# Nanobody design review: Floccifex acylphosphatase

The target was acylphosphatase from Floccifex.

Target sequence: MFPFKKKKQEQIILNPEDKRFCFHFYGKVQGVGFRFVCSQYALQYHLTGWVCNEKDGSVILQIQGCVDKIQQLIQQLHKDTYIRIESYDFKEIPVVKESGFVAKY

Starting nanobody (VHH), numbered sequentially: QVQLQESGGGLVQAGGSLRLSCAASGSVSSIKIGGWYRQAPGKEREFVAAIFKDGDTDYADSVKGRFTISRDNAKNTVYLQMNSLKPEDTAVYYCAVLVRLNTSPIYWGQGTQVTVSS

Backbone model:
Amino acid sequence: MFPFKKKKQEQIILNPEDKRFCFHFYGKVQGVGFRFVCSQYALQYHLTGWVCNEKDGSVILQIQGCVDKIQQLIQQLHKDTYIRIESYDFKEIPVVKESGFVAKY
Amino acid sequence: QVQLQESGGGLVQAGGSLRLSCAASGSVSSIKIGGWYRQAPGKEREFVAAIFKDGDTDYADSVKGRFTISRDNAKNTVYLQMNSLKPEDTAVYYCAVLVRLNTSPIYWGQGTQVTVSS
Repeated sequence: MFPFKKKKQEQIILNPEDKRFCFHFYGKVQGVGFRFVCSQYALQYHLTGWVCNEKDGSVILQIQGCVDKIQQLIQQLHKDTYIRIESYDFKEIPVVKESGFVAKY
Repeated sequence: QVQLQESGGGLVQAGGSLRLSCAASGSVSSIKIGGWYRQAPGKEREFVAAIFKDGDTDYADSVKGRFTISRDNAKNTVYLQMNSLKPEDTAVYYCAVLVRLNTSPIYWGQGTQVTVSS
């Protein structure tokens, strides 16, 4: 009889070079695939965080990982045909223990 | 290498329904993110719907409440149920999938025509 095993818990290991940013995007940023693009590149670049639509039509993105990859993700958002970022602001925020990337509504 | 087989398109009267399928084969263990885009003549490719790793979904405003995206991981297939179709939904529909979480490209289907007559 095999001993009872708990489900293996995901280990969260922070790279000391990782940074976290909170971006707030304004413009034609909802209903245009913004969360798809964020999720696509976050997973591809091994970034963690979340993206959320706001009631005022803006989008908040919290993104954590390698700064060069975060910059590349932001570049992909600007390259998209239907996403139109009219303005955005951002700030660095403390890193957290986190796995994966989620699209919130 | 991943191949996508799209099906389910065709000609339908306004108010009708179609179900699109996009089956992934080849070097794929699971679909991580699935999506549908469409392109009408003379227009650029437009986002329609996406389904994410955790099962959450996103829709273009023009299709909310009428279209439903879903996924069957056992079959490596993404679906788009399209109800209450309108002539302005006429387009070539392309599925888009991400099957790897690193530097893999997005794989695109060849497209399936949906034509909605009035």

All structures and binding outcomes here were predicted by computation, and none was measured in an assay.

## The CDR loops facing target Arg35 and Phe36

The first mutant was G35S+L101F. In the binder, CDR1 Gly35 grazed target Phe36, while CDR3 Leu101 had no steady contact. Applied to the starting design, the pair was predicted to strongly disfavor binding. No reliable complex emerged. Serine may have crowded a spot that suited glycine, but the two mutations were not separated.

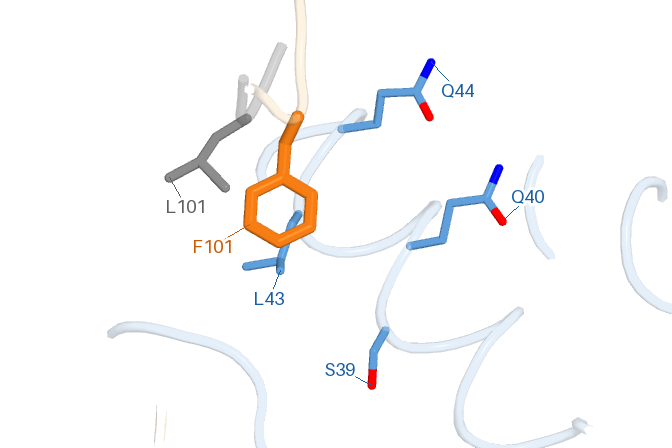
L101F overlaid on the earlier pose, with the old side chain gray, the new one orange and target Ser39, Gln40, Leu43 and Gln44 blue. The close-ups each come from a single predicted structure, whose polar contacts are dashed; the text follows the consensus of the predictions, so the two can differ.

I33Q+S104L changed CDR1 Ile33, which lay against target Phe36 and Ser39, and CDR3 Ser104, which had no stable partner. The mutations severely compromised predicted affinity. The binder could not be placed with confidence. A polar amide may suit the Phe36 surface poorly, although the new leucine could also have contributed.

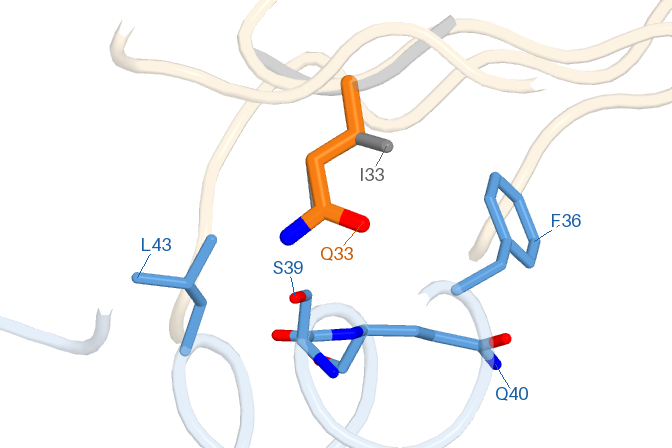
I33Q overlaid on the earlier pose, beside target Phe36, Ser39, Gln40 and Leu43.

F52I+D56N altered two CDR2 residues: Phe52 touched target Arg35, Phe36 and Ala103, and Asp56 formed a salt bridge with that arginine. Against the starting design, modelled binding was far weaker. The pose was uncertain, and removing an aromatic ring and a negative charge together left the cause ambiguous.

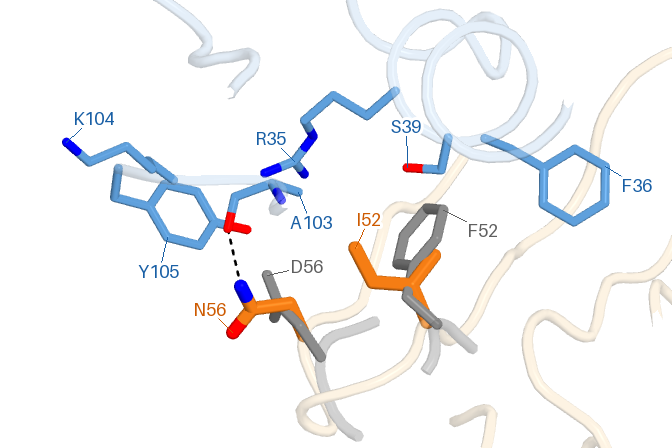
F52I+D56N near target Arg35, Phe36, Ala103 and Tyr105.

F52L replaced only the binder ring that met target Arg35, Phe36 and Ala103. The computed verdict was a greatly impaired binder. No dependable pose was found. Since leucine is also hydrophobic, the site probably needed the breadth or flatness of a ring.

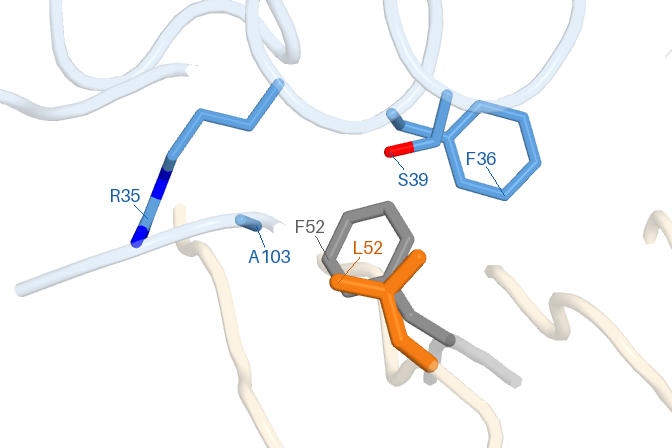
F52L beside target Arg35, Phe36, Ser39 and Ala103.

A50L+L101W enlarged CDR2 Ala50, which brushed target Phe36, and the binder's unengaged Leu101. Computationally, this mutant bound much less favorably than the starting design. It had no convincing pose. Leucine may have overfilled the space beside Phe36, or tryptophan may have disturbed CDR3.

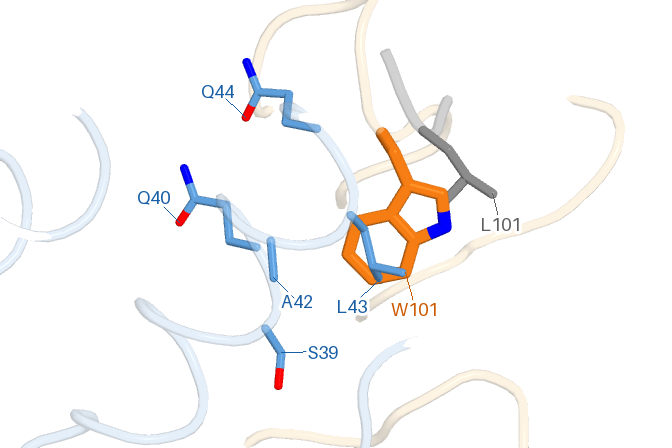
L101W superimposed on the earlier pose, near target Ser39, Gln40, Leu43 and Gln44.

F52P put proline in place of the binder ring lying against target Arg35, Phe36 and Ala103. In the starting design, it was predicted to disfavor binding. Proline offers no aromatic face and restricts the backbone, either of which could have hurt. Without a reliable pose, contacts could not explain why it cost less than leucine.

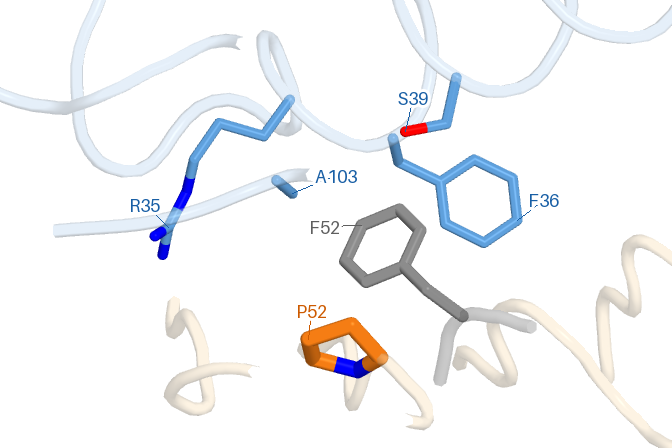
F52P with target Arg35, Phe36, Ser39 and Ala103.

F52Q exchanged the same ring, with its three target partners, for a flexible amide. The mutation sharply compromised expected affinity. The binding geometry was again unresolved, consistent with a need for aromatic packing that neither a polar nor an aliphatic side chain supplied.

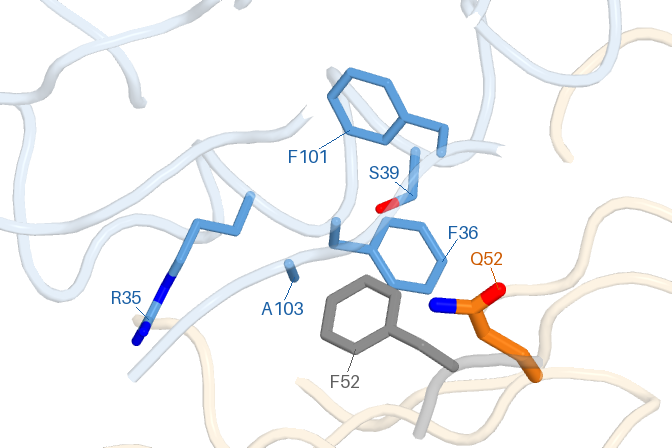
F52Q among target Arg35, Phe36, Ser39, Phe101 and Ala103.

D56S+S104N removed binder Asp56, the salt-bridge partner of target Arg35, and changed binder Ser104, which lacked a lasting contact. Compared with the starting design, predicted binding was far stronger, and both mutations were carried forward. Ser56 only skimmed target Ala103, and Asn104 found no steady partner. Elsewhere, binder Pro105 gained packing against target Leu43 and Gln44, while binder Glu44 lost its hydrogen bond to target Thr81. The bridge appeared dispensable, perhaps because binder Asp58 also paired with Arg35. CDR3 may have settled more closely, but neither mutation could be credited alone.

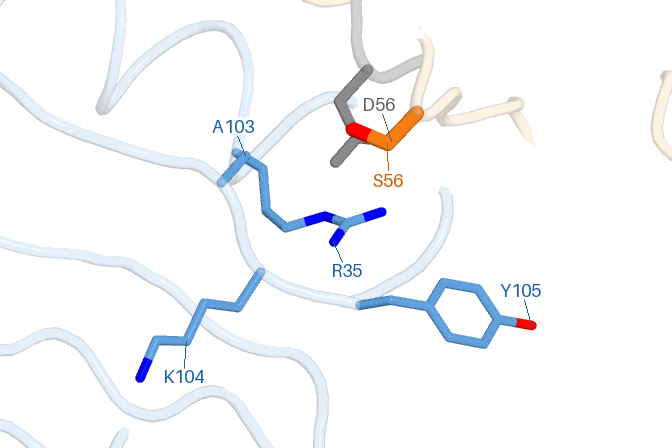
D56S beside target Arg35, Ala103, Lys104 and Tyr105.

G35D+I106G changed binder Gly35, at the edge of target Phe36, and CDR3 Ile106, which rested on target Phe36 and Gln40. Relative to the new best design, the predicted verdict was a severely impaired binder. No trustworthy pose remained. Burying a charge and removing a hydrophobic side chain were both plausible costs.

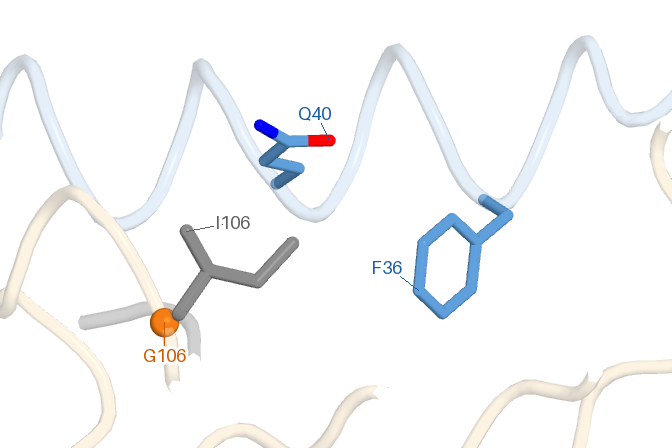
I106G overlaid on the earlier pose, with target Phe36 and Gln40.

F52Y added a hydroxyl to binder Phe52, which by then contacted target Arg35 and Ala103. Computationally, the mutant bound more favorably than the best design so far, and Tyr52 was kept. It retained both contacts, packed against target Phe36 and hydrogen-bonded to that residue's backbone. Binder Leu98 also gained contact with target Leu43. Tyrosine probably succeeded by preserving the ring that the other substitutions removed while adding a polar anchor.

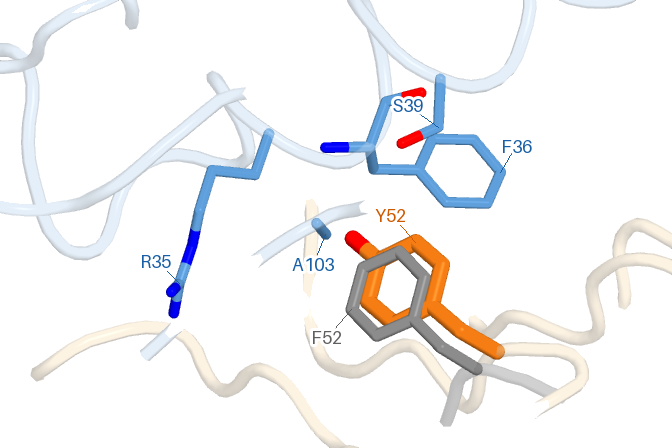
F52Y next to target Arg35, Phe36, Ser39 and Ala103.

## CDR3 along the target helix

I33V+L98F shortened binder Ile33, on target Phe36, and enlarged CDR3 Leu98, on target Gln40 and Leu43. Applied to the best design so far, the pair disfavored modelled binding. Val33 still touched Phe36, and Phe98 reached target Phe36 and Ser39 as well as the earlier partners. Broader contact did not mean a better fit, possibly because the rigid ring crowded the helix, though its effect was not isolated.

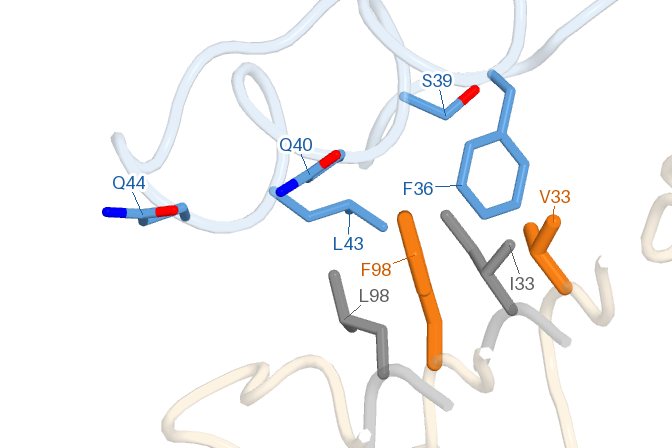
I33V+L98F against target Phe36, Ser39, Gln40, Leu43 and Gln44.

G35A+P105V altered two glancing contacts, binder Gly35 with target Phe36 and binder Pro105 with target Gln44. The mutations heavily compromised predicted affinity. Ala35 packed against Phe36, Val105 had no steady contact, and binder Asn104 met Gln44. However, binder Ala50 lost target Phe36, and binder Leu98 lost target Gln40. The added methyl may have displaced neighboring packing, or losing proline may have loosened CDR3.

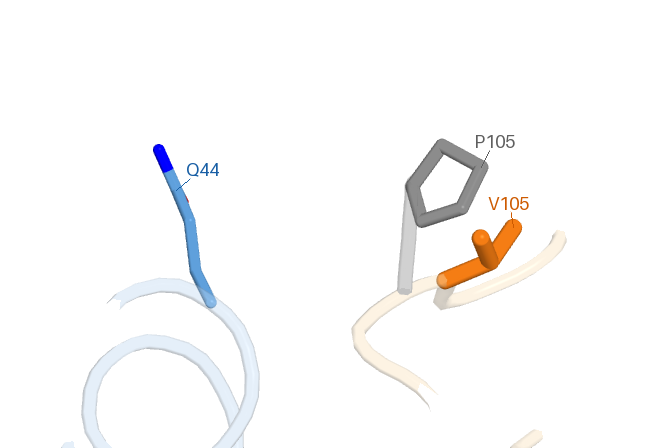
P105V near target Gln44.

I106V trimmed one carbon from binder Ile106, which leaned on target Gln40. Versus the best design so far, computed binding was far weaker. Valine kept that contact, but the binder framework lost both Tyr37 packing against target Phe36 and the Asp61 salt bridge to target Lys28. These losses suggested that isoleucine helped set the seating of the whole binder.

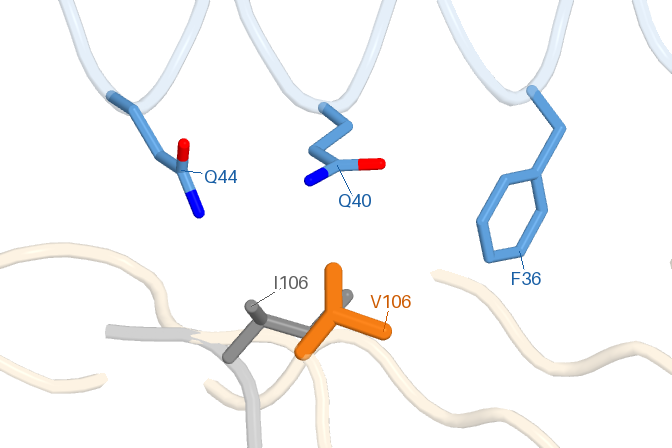
I106V with target Phe36, Gln40 and Gln44.

T103Q lengthened CDR3 Thr103, which only just reached target Gln44. The predicted verdict was an equivalent binder, and the mutation was not adopted. Glutamine made the same marginal contact, suggesting that this peripheral position contributed little with either polar side chain.

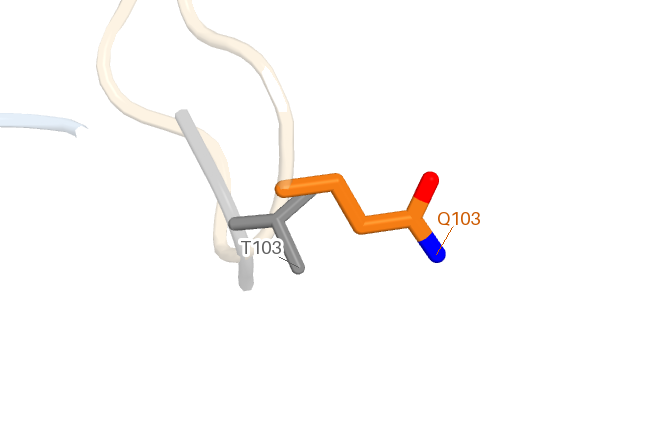
T103Q, with no target residue close enough to be drawn.

D58Q+I106Y replaced CDR2 Asp58, salt-bridged to target Arg35, and binder Ile106, in contact with target Gln40. Computationally, the mutant bound far less favorably than the best design so far. Its placement was unreliable. Losing the remaining acidic partner of Arg35 was one likely cost, but a bulky ring at the sensitive position 106 might have been enough.

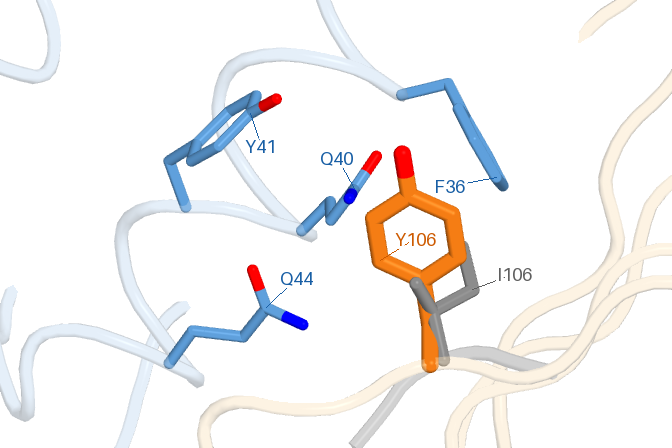
I106Y superimposed on the earlier pose, beside target Phe36, Gln40, Tyr41 and Gln44.

## CDR1 and CDR3 around target Leu43

K32D+I33A reversed the charge of CDR1 Lys32, which had no consistent partner, and shrank binder Ile33, which touched target Phe36. Applied to the best design so far, the pair was predicted to favor binding, and both mutations were retained. Asp32 lay against target Leu43, and Ala33 kept the Phe36 contact. Smaller side chains may have let CDR1 fit the helix more closely. Asp32 formed no salt bridge to support a charge explanation, and each mutation's share remained unknown.

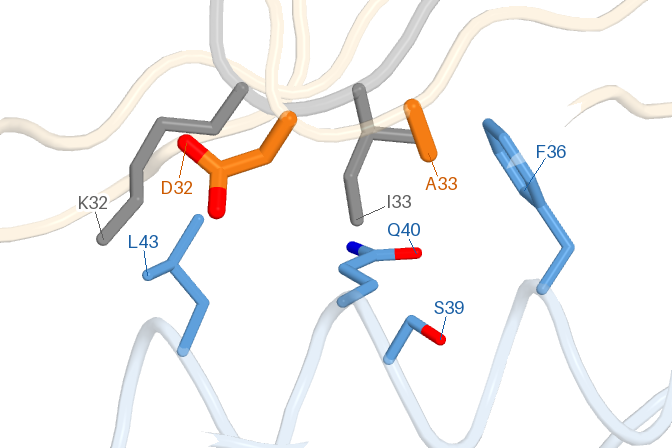
K32D+I33A beside target Phe36, Ser39, Gln40 and Leu43.

A33M lengthened the new binder alanine resting on target Phe36. The mutation compromised modelled affinity relative to the best design so far. Methionine touched target Phe36, Ser39 and Gln40. Binder Phe47 traded target Gly31 for Phe36, while binder Asp61 and Asn104 gained hydrogen bonds to the target backbone at Gly31 and Leu43, respectively. Meanwhile, binder Asp32 lost target Leu43, and binder Ser56 lost a hydrogen bond to the backbone of target Ala103. The extra bulk seemed to shift the interface into a less favorable arrangement.

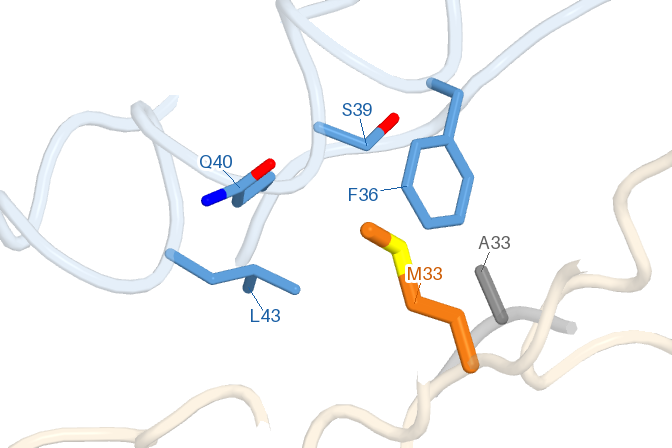
A33M against target Phe36, Ser39, Gln40 and Leu43.

P105S replaced binder Pro105, by then nestled against target Gln40, Leu43 and Gln44. Against the best design so far, predicted binding was equivalent, and proline stayed. Serine kept the Leu43 and Gln44 packing and formed hydrogen bonds with Gln44 and the Gln40 backbone. These may have offset the loss of proline's rigidity and nonpolar surface.

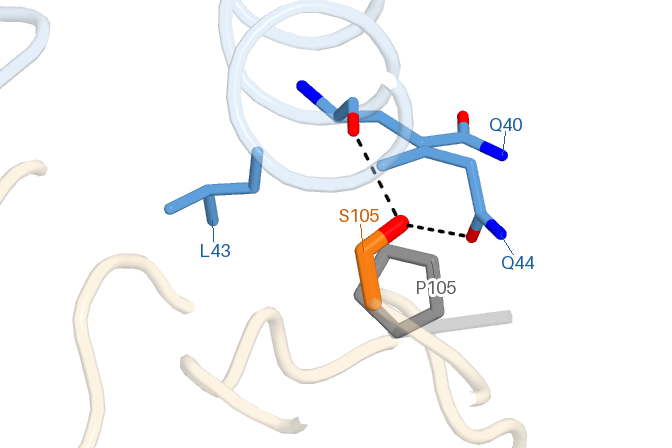
P105S with target Gln40, Leu43 and Gln44.

## The whole interface

The best design overall carried K32D+I33A+F52Y+D56S+S104N. It was predicted to bind far better than the starting nanobody, with a confidently modelled interface.

Final sequence: QVQLQESGGGLVQAGGSLRLSCAASGSVSSIDAGGWYRQAPGKEREFVAAIYKDGSTDYADSVKGRFTISRDNAKNTVYLQMNSLKPEDTAVYYCAVLVRLNTNPIYWGQGTQVTVSS

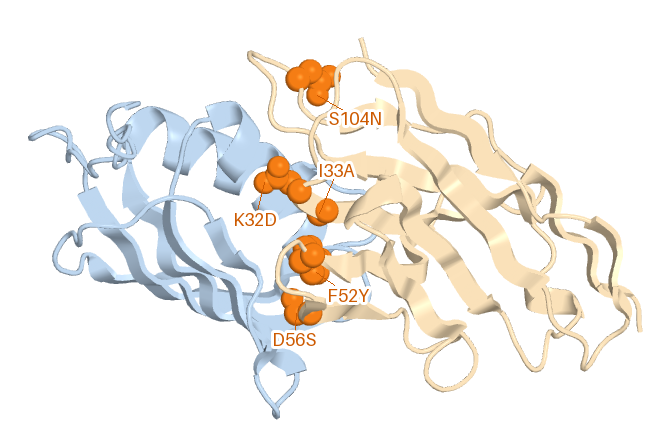
The final complex, with the target pale blue, the binder pale orange and side chains that differ from the start as orange spheres.

The predictions favored a binder that surrounded target Phe36, using Ala33, Tyr37, Ala50, Tyr52, Ala96 and Leu98. The clearest preferences, each supported by a single mutation, were an aromatic ring at binder position 52, preferably tyrosine, isoleucine over valine at 106, and alanine over methionine at 33. Along the target helix, binder Asp32, Arg100 and Pro105 covered Leu43, with serine an acceptable alternative at 105.

The favored polar arrangement kept binder Asp58 paired with target Arg35 and hydrogen-bonded to target Asn53, with a small, neutral Ser56 bonding to the backbone of target Ala103. The binder framework also contributed through positions that were never varied: Glu44 and Glu46 met target Tyr82, Phe47 covered target Gly31 to Gly33, and Asp61 paired with target Lys28.

The predictions argued most directly against nonaromatic residues at binder position 52 and against shortening Ile106. Enlarging binder Gly35, Ala50 or Leu98, placing an aromatic at 101 and neutralizing Asp58 also looked risky, although each was tried only alongside another mutation. Overall, they favored keeping the Tyr52 and Ile106 anchors and leaving room for target Phe36 with small side chains at binder positions 33, 35 and 50.